# Substitutions in a minibinder against a Nocardia DUF3263 protein

The target is a DUF3263 domain-containing protein from Nocardia.

Target sequence: MSRYENDMLEFAAEWAPFGGNDDEAFLRFGLCPREFHIRLMRLLGSPAARALDNSTVARLRDQCVDRLTRASPGRPIRIADRKPRTS

Starting binder sequence: SLEELIEEIRELIEELSGKGAEKNPIIARRVKALEEALEKFADDEYALRQIIVIAKRFIAEADQ

Here is the predicted structure of the unmutated complex.
């Protein structure tokens, strides 16, 4: 398990009680909200998540599902990805 | 140019810090996060433009 993956999980756990961290996540990792939550969801399903308690994992999983499904159900267009901008 | 973007970000960080970073730990944390992002992404034009957007949002939130 890499230091980067631990850093992402620790960051997400720190900000989970506040409900919003998209700007802070970009400043830390350079990832747009969608890419951040895709990677976070993957990490939450991996052995790396054993470092977090179950209530925190559940909260973070719900956050990822909400952010990924609210933005675009199914397979969204990647206009809000890290590099290209449309709005 | 990258230098123009970097200078704009420095000005925004100074403005945000002036909103009470010494008394408000959220503002202080955000100032630090902006400073670290500027250093980390100094040669990435797309990232610098996003940092500007974020910094302006932080300033607007600090005024609330």
């Amino acid at each position: 398990m890499s230091r980067y993956e631990n850093d992402m999980l620790e960051f997400a756990a720190e900000w989970a009680p506040f409900g919003g961290n998209d700007d802070e996540a970009f400043l830390r990792f350079g990832l747009c909200p969608r890419e951040f939550h895709i990677r976070l969801m993957r990490l939450l399903g991996s052995p790396a998540a054993r470092a977090l308690d179950n209530s925190t994992v559940a909260r973070l999983r719900d956050q990822c599902v909400d952010r990924l499904t609210r933005a675009s159900p199914g397979r969204p267009i990647r206009i809000a990805d890290r590099k290209p901008r449309t709005s | 140019s990258l230098e123009e973007l970097i200078e704009e970000i420095r000005e925004l960080i100074e403005e945000l810090s002036g909103k009470g970073a010494e008394k408000n730990p959220i503002i202080a944390r955000r100032v630090k996060a902006l400073e670290e992002a500027l250093e980390k992404f100094a040669d990435d034009e797309y990232a610098l433009r996003q940092i500007i957007v974020i910094a302006k949002r932080f300033i607007a939130e600090a005024d609330q």

All structures and binding outcomes here are computed, not measured.

## R29K, L34P and F41W

R29K, L34P and F41W leave the binder's predicted hold on the target looser than that of the starting design, which remains the running best. Binder Lys29 still meets target Trp15 and adds a salt bridge to Glu14, while binder Trp41 reaches beyond target Gly30 to Leu27 and Phe29. These gains do not explain the decline. Binder Pro34 still touches target Leu27, but proline may destabilize helix 2.

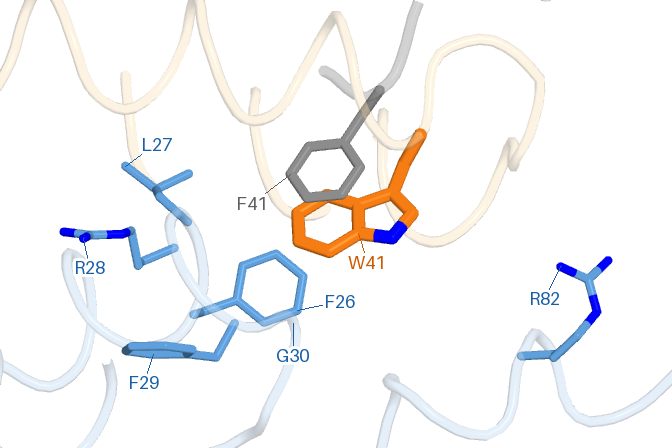
F41W near target Leu27, Phe29 and Gly30, with the old side chain gray, the new one orange and target residues blue. Here and below, any dashes link polar atoms that lie close in one sampled model; a bond that most other predictions lack is treated as absent in the text.

## L34F, F41Y and I54T

The L34F, F41Y and I54T variant is predicted to bind far less strongly than the running best. It cannot be placed reliably on the target. Binder Ile54 ordinarily rests against target Asp23, Phe26 and Leu27, a patch that the smaller, polar threonine may cover poorly. The larger side chains at binder positions 34 and 41 could also contribute.

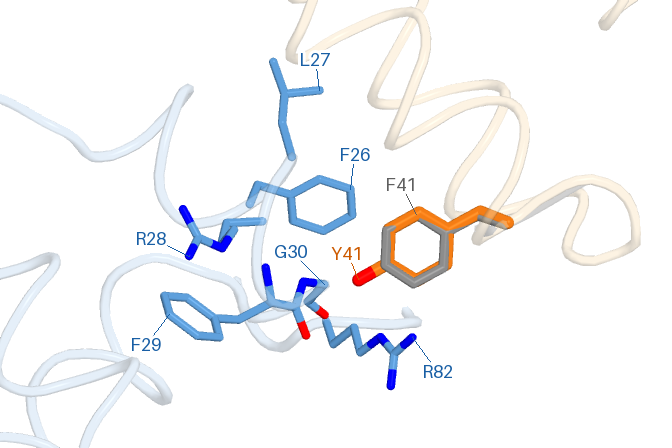
F41Y, overlaid on the earlier pose, near target Phe29 and Gly30.

## K40Y, Y46W and I54N

Predicted binding, given K40Y, Y46W and I54N, drops steeply. No dependable pose emerges. In the running best, binder Lys40 hydrogen-bonds to the backbone of target Arg28, and binder Tyr46 touches target Lys83. Either contact might suffer, but a polar amide at binder position 54, facing target Phe26 and Leu27, seems the greater liability.

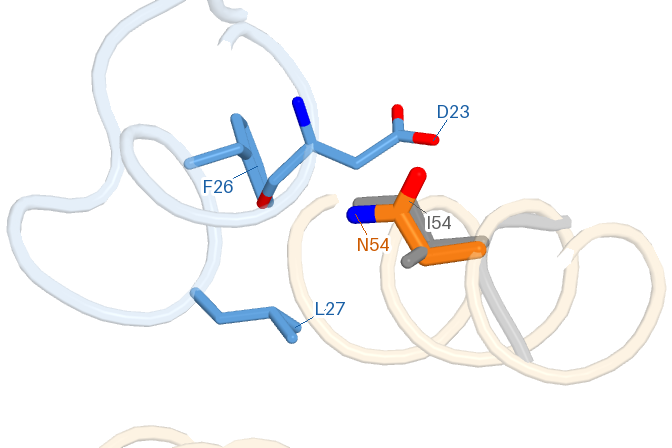
I54N, overlaid on the earlier pose, beside target Asp23, Phe26 and Leu27.

## R30H, K40F and I54N

R30H, K40F and I54N leave the modelled hold much looser than that of the running best. The binder's placement is again uncertain. Histidine, short and mostly neutral, is unlikely to reproduce the salt bridge from binder Arg30 to target Glu24. The recurrence of I54N suggests, without isolating it, that position 54 needs a hydrophobic side chain.

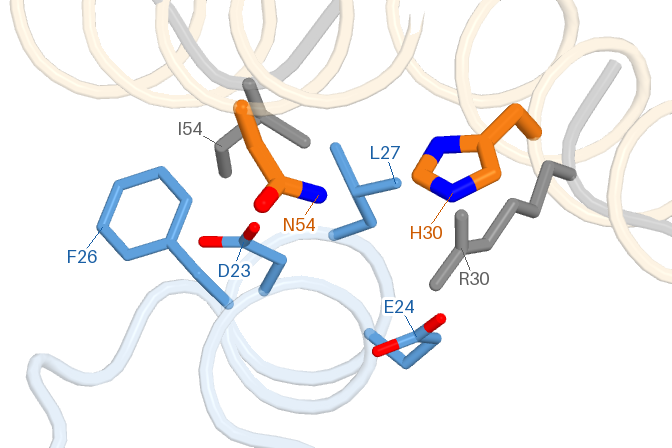
I54N and R30H, overlaid on the earlier pose, with target Asp23, Glu24, Phe26 and Leu27.

## E4D, K40R and Y46W

The E4D, K40R and Y46W variant is expected to bind about as strongly as the running best, and is not kept. Binder Arg40 hydrogen-bonds to the target backbone at Leu27 instead of Arg28, but brings its positive charge near that of target Arg28. Binder Trp46 exchanges target Lys83 for Phe26, and position 4 stays without a steady contact. Gains and costs may cancel.

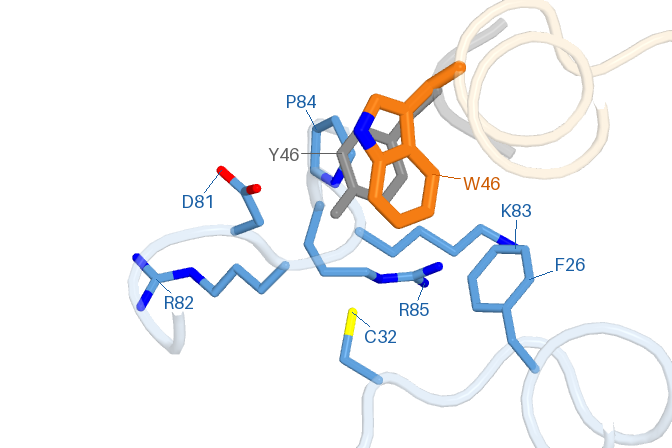
Y46W among target Phe26, Cys32 and Lys83.

## L34Y, D44I and R57E

With L34Y, D44I and R57E, computed binding falls sharply. The model finds no trustworthy arrangement for the pair. R57E reverses the charge of a salt-bridge partner of target Asp23, probably turning attraction into repulsion, and binder Tyr34 may be too bulky beside target Leu27. Asp44, in a binder loop, has no steady contact to lose.

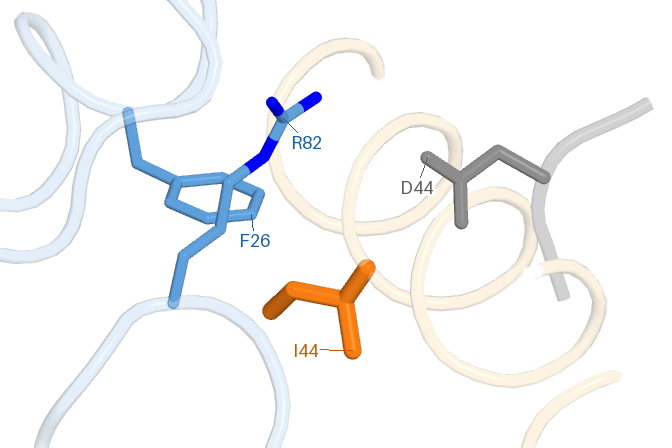
D44I, overlaid on the earlier pose, with target Phe26 and Arg82.

## E3P, K40Q and A47H

E3P, K40Q and A47H leave the predicted hold far tighter, and this variant becomes the running best. In helix 3, binder Ala47 touches only target Phe26, whereas His47 also lies against target Gly30 and hydrogen-bonds to its backbone. Glycine leaves its backbone accessible, which suits a ring able both to pack and to hydrogen-bond.

Binder Gln40 only grazes target Arg28, giving up the lysine's hydrogen bond, and binder Pro3 makes no steady contact. The pose shifts, and binder Arg29 takes over from Arg30 in the salt bridge with target Glu24. His47 is a plausible source of the gain, although its share cannot be separated.

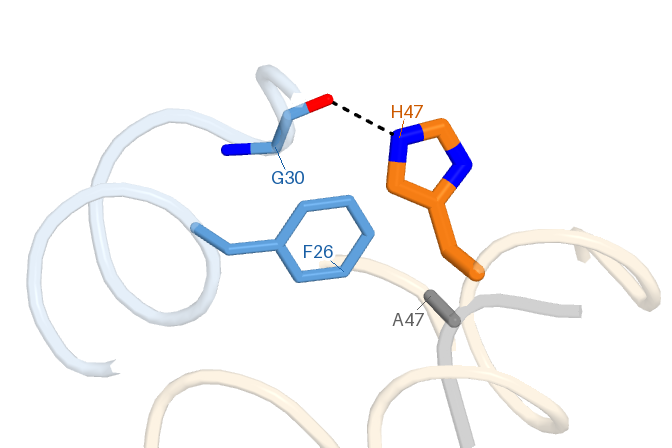
A47H beside target Phe26 and Gly30.

## R30D, Y46P and F58T

The R30D, Y46P and F58T variant is predicted to bind far more weakly than the new running best. Its pose is unresolved. The binder gives up the rings of Tyr46, now on target Phe26, and Phe58, on target Asp23 and Leu27. Proline may also disturb helix 3, and binder Asp30 could repel target Glu24.

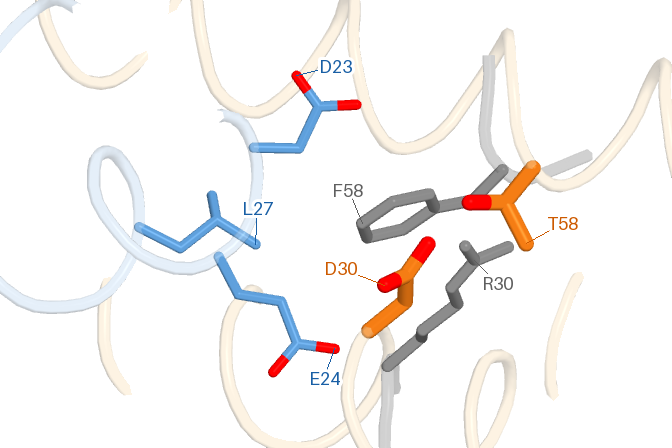
R30D and F58T, overlaid on the earlier pose, near target Asp23, Glu24 and Leu27.

## K23R, A33L and E61A

Modelled binding, given K23R, A33L and E61A, drops greatly. Binder positions 23 and 61 have no steady target contact before or after, while Leu33 adds target Glu24 to alanine's contact with Leu27. The pose moves: binder Tyr46 leaves target Phe26, and the salt bridge to target Glu24 reverts from binder Arg29 to Arg30. Leucine's bulk may displace the binder in this particular sequence.

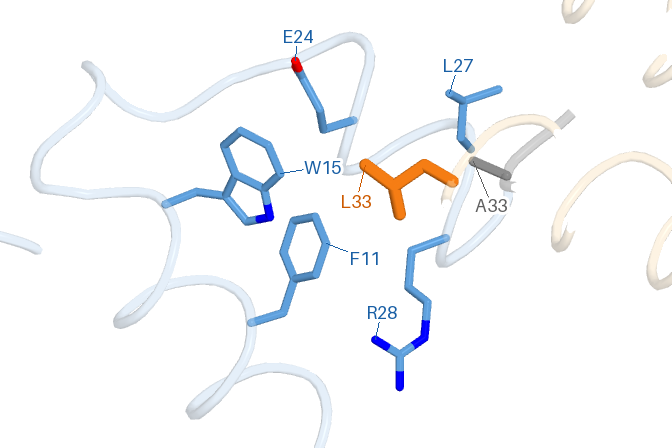
A33L near target Glu24, Leu27 and Arg28.

## A33L, V53A and F58Y

A33L, V53A and F58Y leave the computed hold much looser than that of the running best. Binder Tyr58 gains a hydrogen bond to target Glu24, but binder Leu33 again presses on that residue, the pose shifts, and the salt bridge passes back to binder Arg30. V53A alters no steady target contact, though it might weaken the binder's own packing.

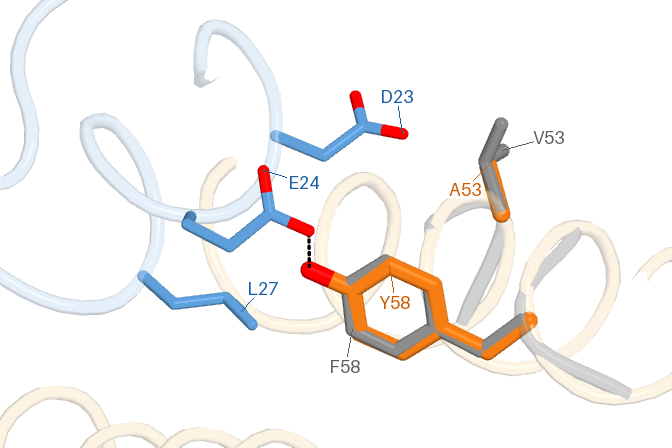
F58Y and V53A near target Asp23, Glu24 and Leu27, with the old binder overlaid on the new pose.

## I26R, D44S and F58Y

The I26R, D44S and F58Y variant is predicted to bind more strongly than the running best, and replaces it. Binder Tyr58 preserves phenylalanine's packing against target Asp23 and Leu27 and adds a hydrogen bond to target Glu24, a carboxylate well suited to a hydroxyl partner. That bond may help, but binder Arg26 and Ser44 could act indirectly despite lacking steady contacts, since both make the binder less negative toward an acidic site.

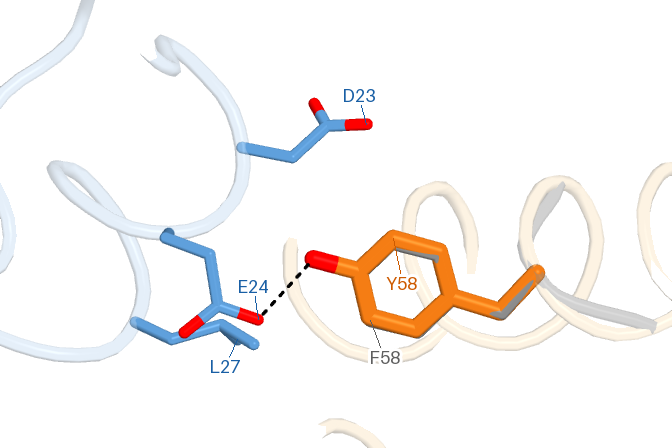
F58Y beside target Asp23, Glu24 and Leu27, with the old binder overlaid on the new pose.

## F41L, I54E and R57K

Given F41L, I54E and R57K, expected binding falls far below that of the running best. No reliable complex is obtained. I54E would put a negative charge against the target's hydrophobic Phe26 and Leu27 and beside its acidic Asp23, which seems the likeliest cause. F41L removes a ring from target Gly30, while R57K conserves the charge that pairs with Asp23.

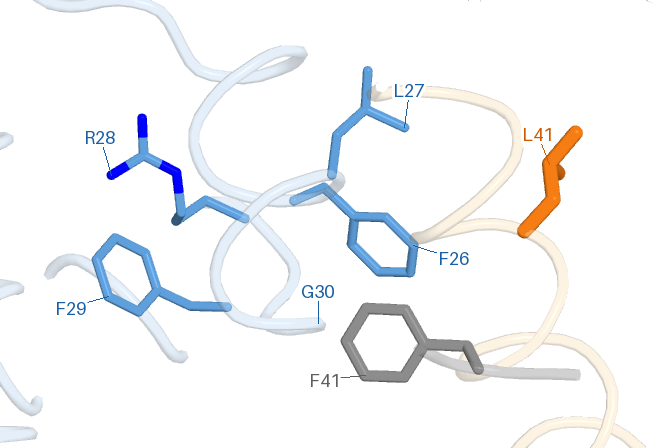
F41L, overlaid on the earlier pose, near target Phe29 and Gly30.

## R26T, Q50L and I51R

R26T, Q50L and I51R leave the predicted hold far looser than that of the running best. The pose becomes uncertain. Binder Ile51 normally sits against target Leu27, where a long, charged arginine would probably be costly to bury. Leucine at binder position 50 appears more compatible with target Phe26, and binder Arg26 has no steady contact to forfeit.

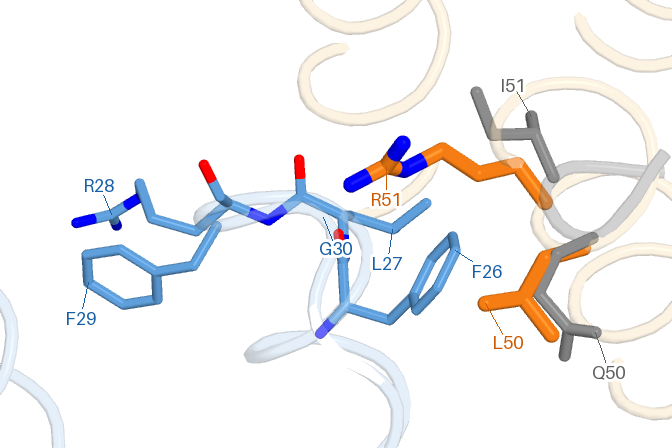
I51R and Q50L, overlaid on the earlier pose, beside target Phe26 and Leu27.

## Y46W, Q50L and E61A

The Y46W, Q50L and E61A variant is computed to bind about as strongly as the running best, which stands. Binder Trp46 and Leu50 both retain contact with target Phe26, and the tryptophan also reaches target Cys32. Binder Ala61 has no steady partner. More hydrophobic surface here brings no evident benefit, and the tolerance of Q50L points further to I51R in the preceding variant.

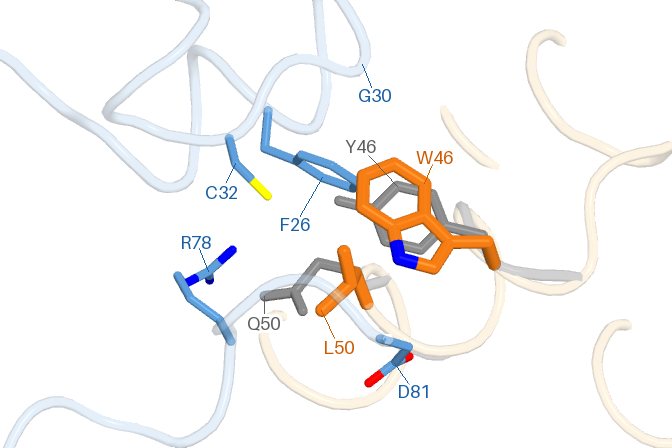
Y46W and Q50L near target Phe26 and Cys32, with the old binder overlaid on the new pose.

## A33L, Y46W and E61A

Predicted binding, given A33L, Y46W and E61A, stays roughly level, and the running best is retained. Where binder Ala33 merely brushes target Glu24 and Leu27, Leu33 packs against both and against target Arg28. Binder Trp46 stays on target Phe26, but binder Tyr58 loses its hydrogen bond to Glu24. Any cost of A33L therefore seems to depend on the surrounding sequence.

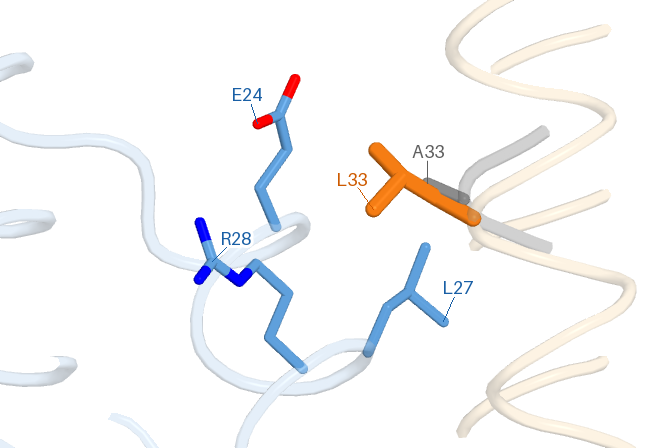
A33L beside target Glu24, Leu27 and Arg28.

## R26K, R29H and R57K

R26K, R29H and R57K leave the modelled hold about as it was, and are not carried forward. Binder Lys57 preserves the salt bridge to target Asp23, and binder Lys26 has no steady contact. Binder His29 loses target Trp15 and meets target Glu24 through packing and a hydrogen bond in place of a salt bridge. Binder Tyr58 again loses its hydrogen bond, suggesting that this bond is dispensable.

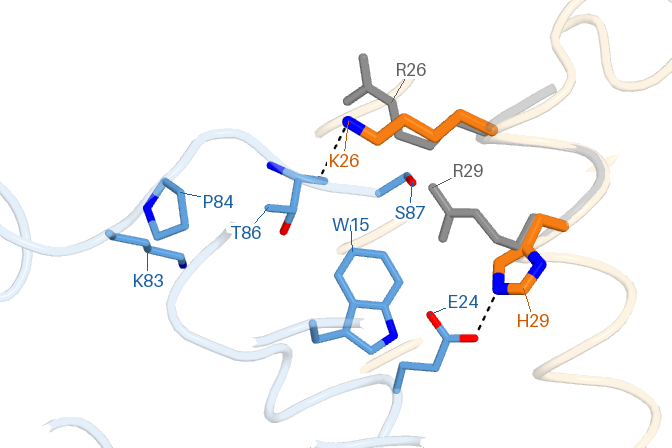
R29H and R26K with target Trp15 and Glu24.

## E3P, I26R, K40Q, D44S, A47H and F58Y together

The best design overall carries these six substitutions. It is predicted to bind far more strongly than the starting design, with a confidently modelled interface.

Final binder sequence: SLPELIEEIRELIEELSGKGAEKNPRIARRVKALEEALEQFADSEYHLRQIIVIAKRYIAEADQ

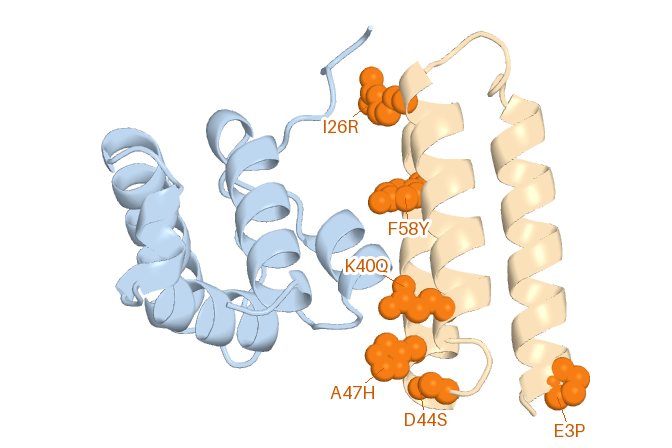
The whole final complex, with the target pale blue, the binder pale orange and side chains that differ from the start as orange spheres.

The predictions favor a hydrophobic face over target Phe26 and Leu27, built from binder Leu34, Ala37, Ile51 and Ile54. Beside it, they favor binder Phe41 and His47 on target Gly30, with the histidine bonding to the backbone. The target's acidic Asp23 and Glu24 are suited by a positive charge at binder position 57, arginine or histidine at 29, and an aromatic ring at 58, tyrosine in the best design. Binder position 46 accepts tyrosine or tryptophan, and 50 accepts glutamine or leucine.

Because substitutions always come in groups, the warnings are inferences. The predictions disfavor polar or charged residues at binder position 54, arginine at 51, proline or aromatic rings at 34, and acidic residues facing target Asp23 or Glu24. At binder position 33, alanine appears safer than leucine, whose extra contacts never accompany stronger predicted binding.